User: The target is a DUF1311 domain-containing protein from the Burkholderia cepacia complex.

Target sequence: MLYFLSIGAVEAAEPNCVRAESSQEIFECSRGAREGAVRAVTLSYKNLLNRIQMQYVNDAALGVDFSKLAASSHKYWVIHTEKDCRIEAFDIEPGTQAYETTVNHCVARKSVERTTYLDSLVR

Starting minibinder: MSADPAFREFFYDLALASLSFRRLAEEIGSPEEVRRILERMWRAAQEYRDEPGFEQKIFALFRAYRR

A model of the two together, with the target as the first chain:
């Protein structure tokens, strides 16, 4: 309980993602970019479910059907994205940092694209 | 050459781990010639640095090399 807090003075320096200085920093930045993009697309998906619920208040059964379709679509998008990003990284030996960086870039990019698509639905 | 040491390091990490480039390097056999080819590829790859999906363009360099 003595873990203190908001002052991250003991943490390693934050990676410089404006101007990475090493391939290690490129990897760290790729991981951060993926994490941020995945968080954003997850929020976008939840916001879509909220829009469906709000716009179908007068036909709740149809709203439930639409939400189930959206959930199924998003579940398969996650699985499909994982596979496609392995396709994009196919030339690189798995288990290398370069492989993980390539996958992270792919997931981040596809998550941004998916966010744009989901945000366009049920306006 | 010195324009972006981090991206150059990443490019060489990609080449070292690349199945396509490893096969090319095995076919050539000469370490000096492999080094010259990789440097030529690096000069092309510098232009991809800020493009989304730049890895695919780098992999295309590794696959499409003509002797």
């Amino acid at each position: 309980m003595l873990y203190f807090l908001s002052i991250g003075a003991v943490e390693a320096a934050e990676p410089n993602c404006v101007r990475a200085e090493s391939s290690q920093e490129i990897f760290e930045c790729s991981r951060g970019a993926r994490e941020g993009a995945v968080r954003a697309v997850t929020l976008s998906y939840k916001n879509l479910l909220n829009r469906i619920q709000m716009q179908y208040v007068n036909d709740a059964a149809l709203g439930v059907d639409f939400s189930k379709l959206a959930a199924s679509s998003h579940k398969y998008w996650v699985i499909h994205t994982e596979k496609d990003c392995r396709i994009e990284a196919f030339d690189i030996e798995p288990g290398t940092q370069a492989y993980e960086t390539t996958v992270n870039h792919c997931v981040a990019r596809k998550s941004v694209e998916r966010t744009t698509y989901l945000d366009s639905l049920v306006r | 050459m010195s324009a972006d040491p981090a991206f150059r390091e990443f490019f060489y990490d990609l080449a070292l781990a690349s199945l396509s480039f490893r096969r090319l390097a095995e076919e050539i056999g000469s370490p000096e010639e492999v080094r010259r080819i990789l440097e030529r590829m690096w000069r092309a790859a510098q232009e991809y640095r800020d493009e989304p999906g730049f890895e695919q363009k780098i992999f295309a360099l590794f696959r499409a090399y003509r002797r």

Model: All structures and binding outcomes here come from computed models, not from measurements.

User: What does the swap R22H do in the binder's second helix?

Model: It is predicted to bind far worse. R22 forms a salt bridge with target E93, whereas the histidine candidate has no reliable pose. Shorter and mostly uncharged, histidine probably cannot replace that pairing.

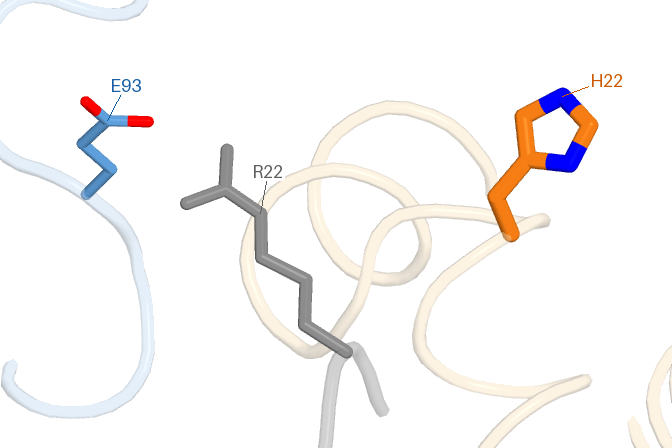
R22H overlaid on the earlier pose near target E93, with the old side chain gray, the new one orange and target residues blue. Here and below, any dashes link polar atoms that lie close in one sampled model; the discussion ignores those that don't recur across predictions.

User: And A17Q, in the first helix?

Model: The calculation strongly disfavors it. A17 rests against target T96 and makes a backbone-to-backbone hydrogen bond with target E93. With glutamine the complex becomes uncertain, perhaps because such a close approach leaves little room.

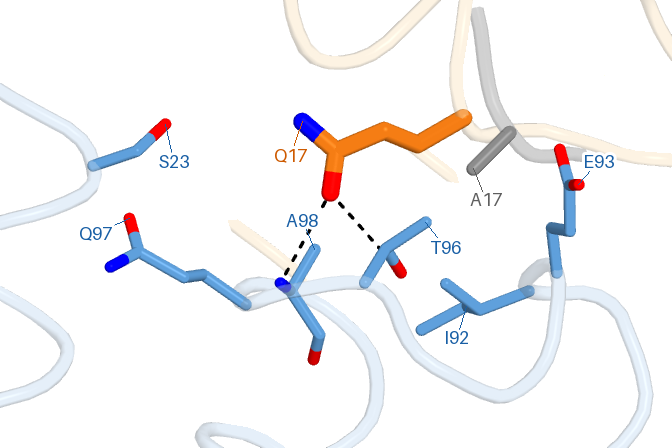
A17Q with target S23, I92, E93, T96, Q97 and A98.

User: How does D4S fare, early in that helix?

Model: It ranks about level with the start. D4 only grazes target A20, and serine finds no lasting partner. Binder Q56 gains contact with target E88, without evident benefit. The starting design remains the running best.

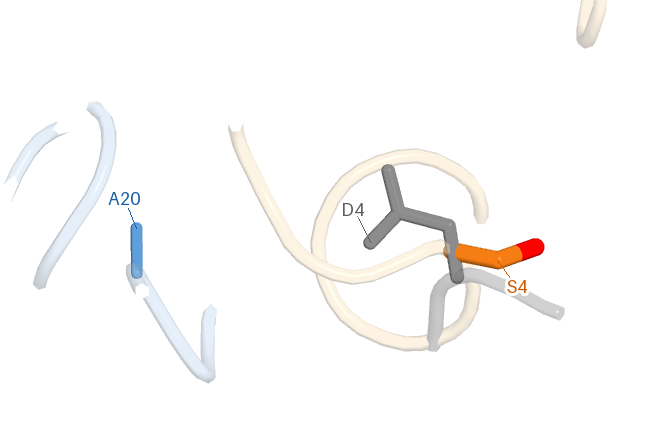
D4S beside target A20.

User: What about G53S, in the loop before the fourth helix?

Model: The prediction is essentially unchanged, so the swap is not kept. Serine turns a faint contact with target R109 into a hydrogen bond, but an exposed bond may gain little over bonding to water.

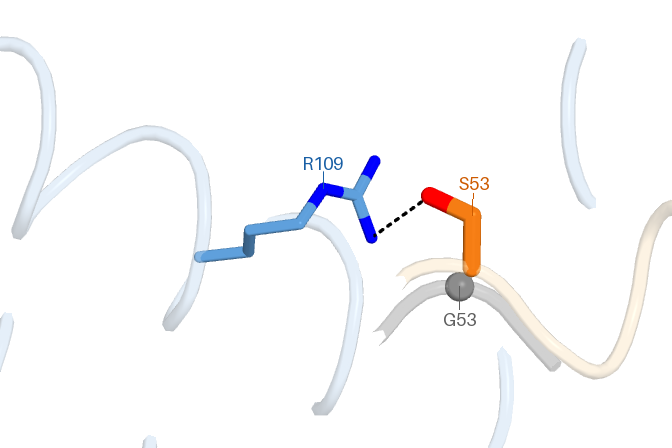
G53S beside target R109.

User: What happens with E55S, in the fourth helix?

Model: This candidate scores below the running best. E55 lies against target T102 and hydrogen-bonds to target H105, while serine merely brushes target E88 and T102. Binder F54 also loses H105, although Q56 picks up E88. Glutamate's reach appears to matter.

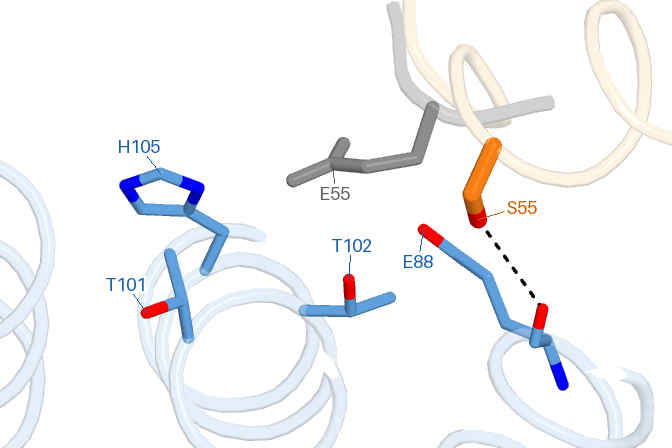
E55S with target E88, T101, T102 and H105.

User: And A6T, in the first helix?

Model: That is predicted to be very damaging. A6 nestles against target A20, E21 and S22, and no dependable binding mode emerges with threonine. Its branched side chain may crowd the site and is less suited to a helix.

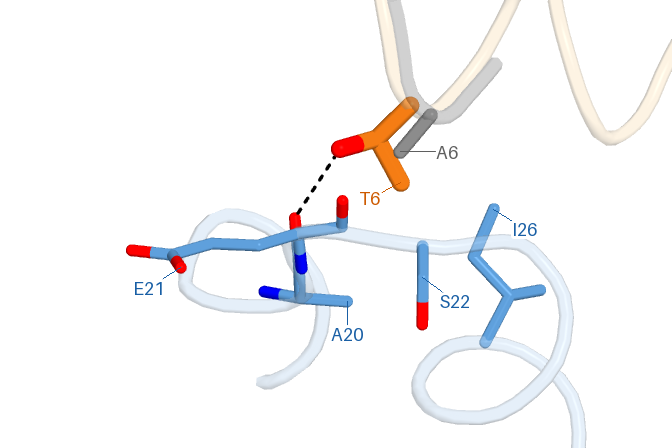
A6T with target A20, E21, S22 and I26.

User: How about D13F, further along that helix?

Model: It ranks far worse. D13 hydrogen-bonds to target S23, and the phenylalanine candidate cannot be placed with confidence. The ring offers no equivalent bond and may be too bulky.

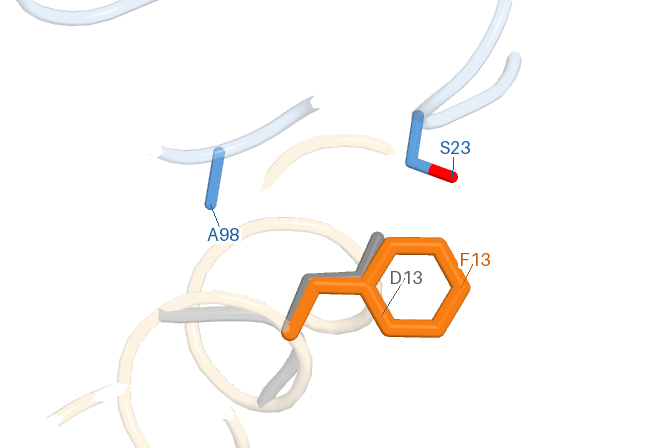
D13F with target S23 and A98.

User: What does Q56L do in the fourth helix?

Model: It is predicted to bind better and becomes the running best. Glutamine hydrogen-bonds to the backbone of target E88, while leucine lies against that residue, plausibly using the nonpolar part of its side chain. The gain comes despite binder E55 now sitting near the like-charged E88.

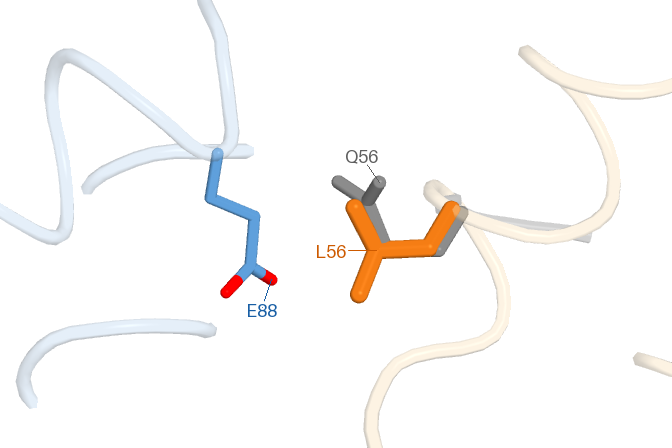
Q56L beside target E88.

User: And E55D next door?

Model: The calculation disfavors it heavily. The predicted pose becomes unreliable, where glutamate reaches target T102 and H105. Aspartate keeps the charge but is one carbon shorter, so this result, like serine's, suggests that length matters here.

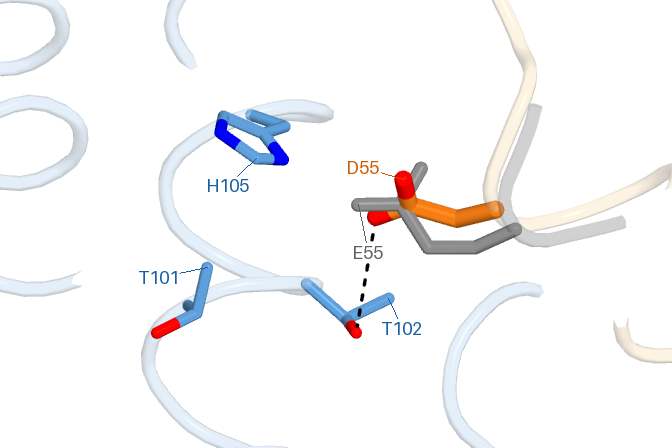
E55D with target T101, T102 and H105.

User: What about F62W, later in the fourth helix?

Model: It scores below the running best. Either ring only skims target D91, and with tryptophan, binder F59 loses contact with target T102. The extra bulk may disturb nearby packing without adding a useful contact.

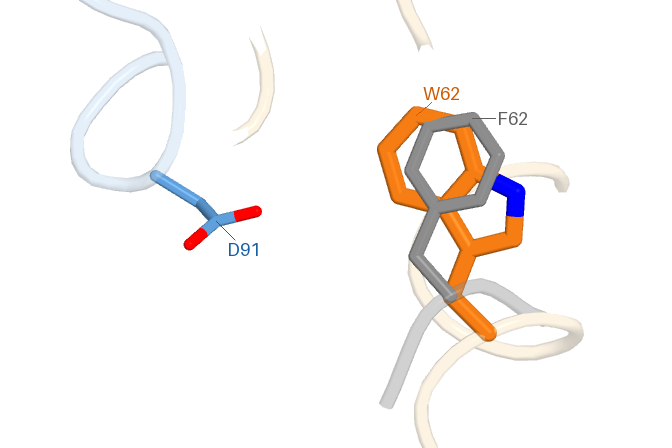
F62W beside target D91.

User: How does L56Y compare?

Model: Tyrosine ranks worse, so leucine stays. Both lie against target E88. Binder A6 gains contact with target A20, binder F59 gains target D91, and the like-charge approach between binder E55 and target E88 disappears. These changes do not explain the decline.

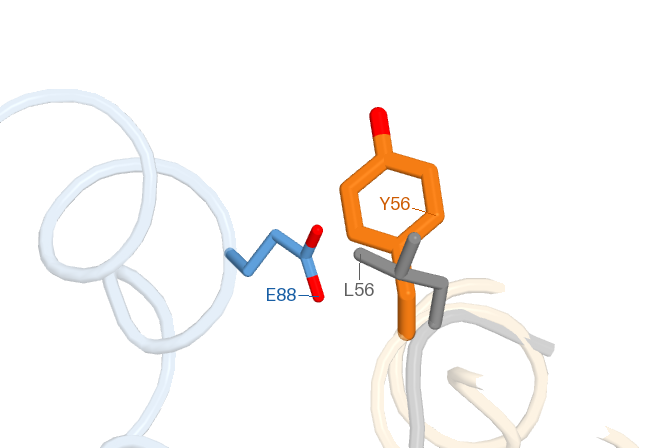
L56Y beside target E88.

User: And S18N, in the loop between the first two helices?

Model: It is predicted to bind much worse. S18 hydrogen-bonds to target D91, and asparagine leaves the docking uncertain. Asparagine can donate hydrogen bonds too, so serine's size and geometry probably matter.

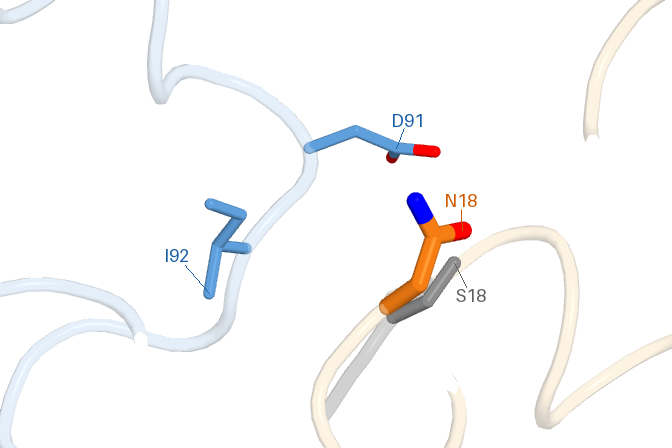
S18N with target D91 and I92.

User: What does F10T do in the first helix?

Model: The candidate scores far below the running best. F10 covers target I26, A98 and T101, and without it no trustworthy pose appears. Threonine is likely too small and polar to span this largely nonpolar patch.

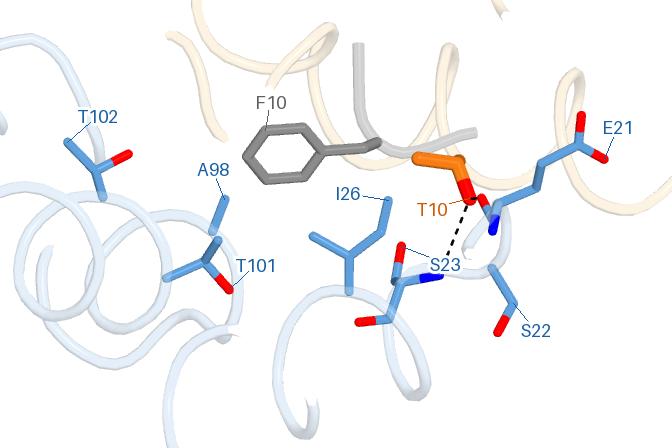
F10T with target E21, S22, S23, I26, A98, T101 and T102.

User: How about S20N, in the second helix?

Model: It is strongly disfavored by the calculation. S20 hydrogen-bonds to target D91 through both backbone and side chain. Asparagine keeps the backbone bond, but its side chain only leans on D91. Binder A6 also loses target I26, and binder F59 loses target T102. The small hydroxyl seems to help seat the binder.

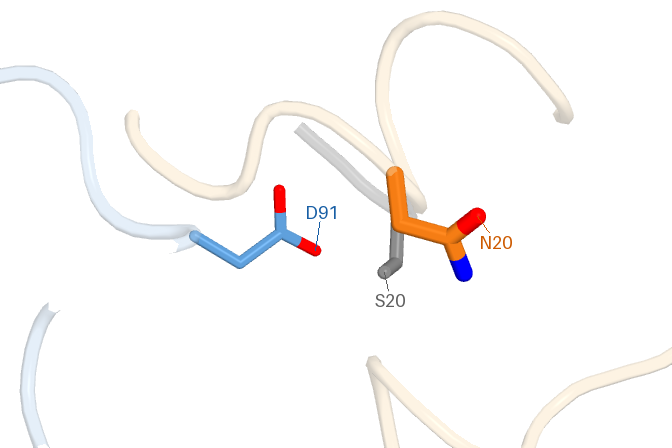
S20N beside target D91.

User: And F10H?

Model: Histidine ranks far worse than phenylalanine. It still touches target I26 and hydrogen-bonds to target S23, but gives up A98 and T101. The binder shifts: its E9 loses a bond to the backbone of target S23, and its D4 nears the like-charged target E21. Together with threonine, this suggests the patch needs a large nonpolar side chain.

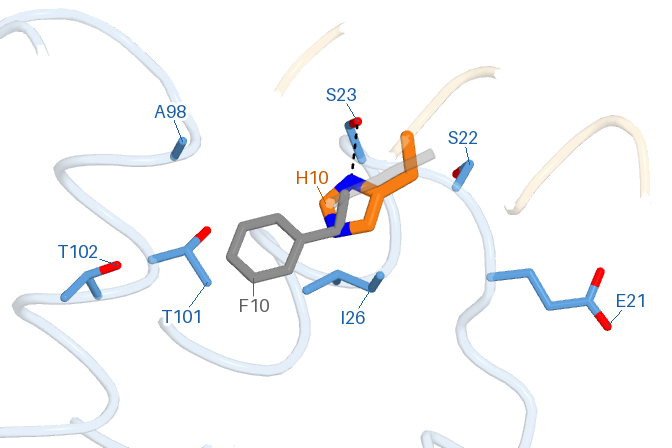
F10H with target E21, S22, S23, I26, A98, T101 and T102.

User: What happens with A3T, in the binder's N-terminal loop?

Model: It is predicted to be advantageous and joins Q56L in the running best. Alanine has no consistent partner. Threonine rests against target R19 and bonds to the backbone of target A20 through both its hydroxyl and its own backbone. Binder M1 gains a backbone bond with target C17, and binder S2 meets target A20, though binder A6 loses target I26. Threonine probably anchors a loose end.

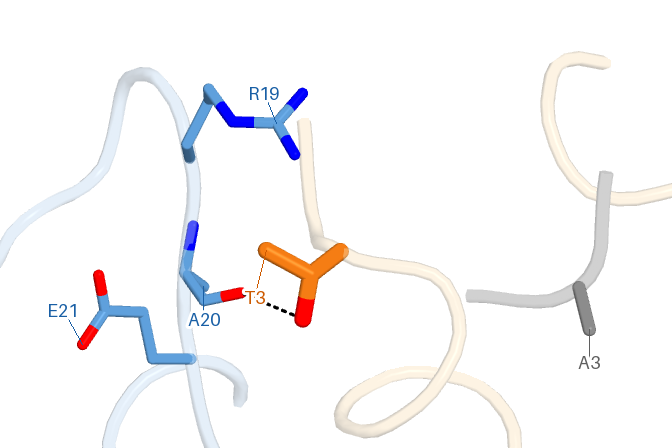
A3T with target R19, A20 and E21, the old binder overlaid on the new pose.

User: And F59L, in the fourth helix?

Model: This candidate scores above the running best and replaces it. Phenylalanine touches target I92 and T102, while leucine touches I92 and D91. Binder E9 gains a hydrogen bond to target S23, the backbone of binder L19 gains one to target D91, and binder E55 is no longer close to target E88. The smaller side chain may let the surfaces settle together.

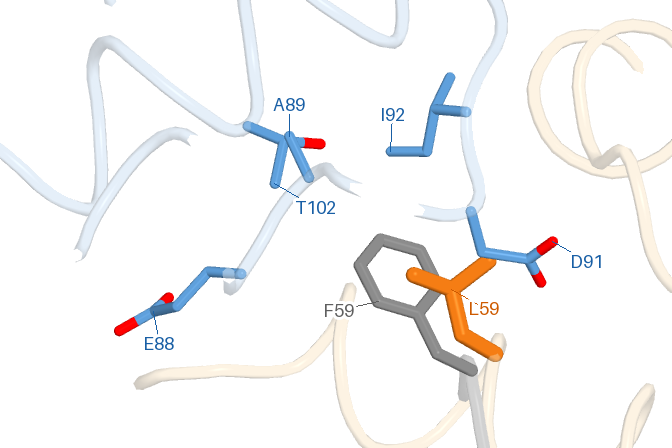
F59L with target E88, A89, D91, I92 and T102.

User: What about L19G, at the start of the second helix?

Model: It is predicted to bind better and is carried forward. Glycine gives up leucine's side-chain contact with target D91 but retains both backbone hydrogen bonds to it. Binder E55 gains packing against target H105, while binder L59 loses target D91. Glycine may ease the backbone's fit around D91, though the contacts alone do not establish why it helps.

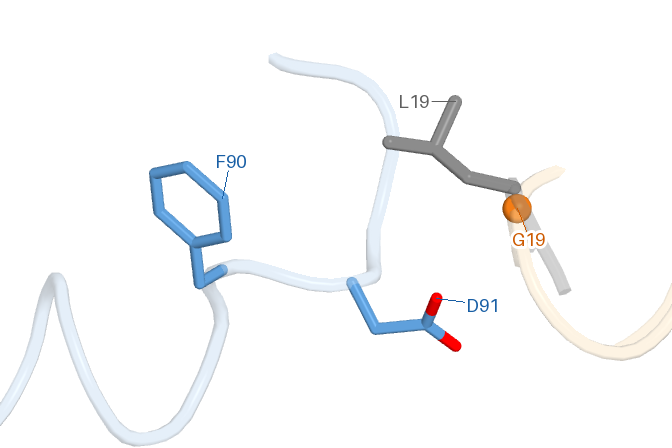
L19G with target F90 and D91.

User: Which design is best overall?

Model: The one combining A3T, L19G, Q56L and F59L. It ranks far better than the start, and its interface is predicted with confidence.

Final sequence: MSTDPAFREFFYDLALASGSFRRLAEEIGSPEEVRRILERMWRAAQEYRDEPGFELKILALFRAYRR

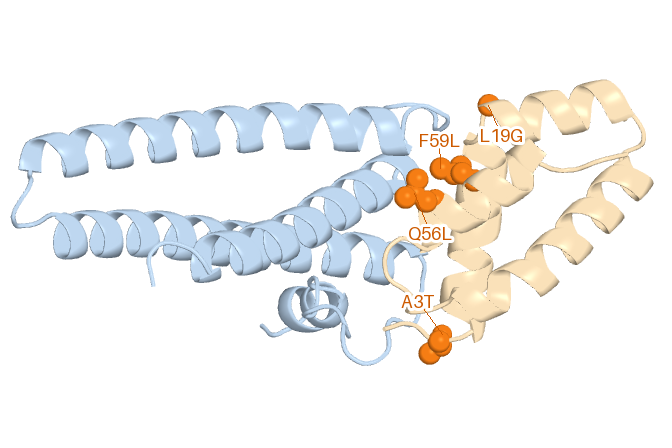
The whole final complex, with the target pale blue, the binder pale orange and side chains that differ from the start as orange spheres.

User: What does this target want from a binder?

Model: The predictions favor a close polar fit along the target loop from D91 to E93. Binder S18, G19 and S20 surround D91 with hydrogen bonds, A17 meets the backbone of E93, and R22 supplies a long, positive partner for its charge.

They also favor nonpolar cover nearby: binder F10 over target I26, A98 and T101, with binder L14 and L59 against target I92. Leucine suits binder position 56 beside target E88, and position 55 does best with glutamate's reach to target T102 and H105. Toward the target's N-terminus, the models favor binder T3 bonding to the backbone of A20, a small A6 against E21 and S22, and binder E9 and D13 bonding to S23.

The calculations argue against larger side chains at binder positions 6, 13, 17, 18 and 20, smaller polar ones at 10, shorter ones at 22 and 55, and bulkier aromatics at 56 and 62. An added hydrogen bond does not guarantee a predicted gain, as G53S shows, and a smaller side chain can be favored where the surrounding bonds survive, as at 19 and 59.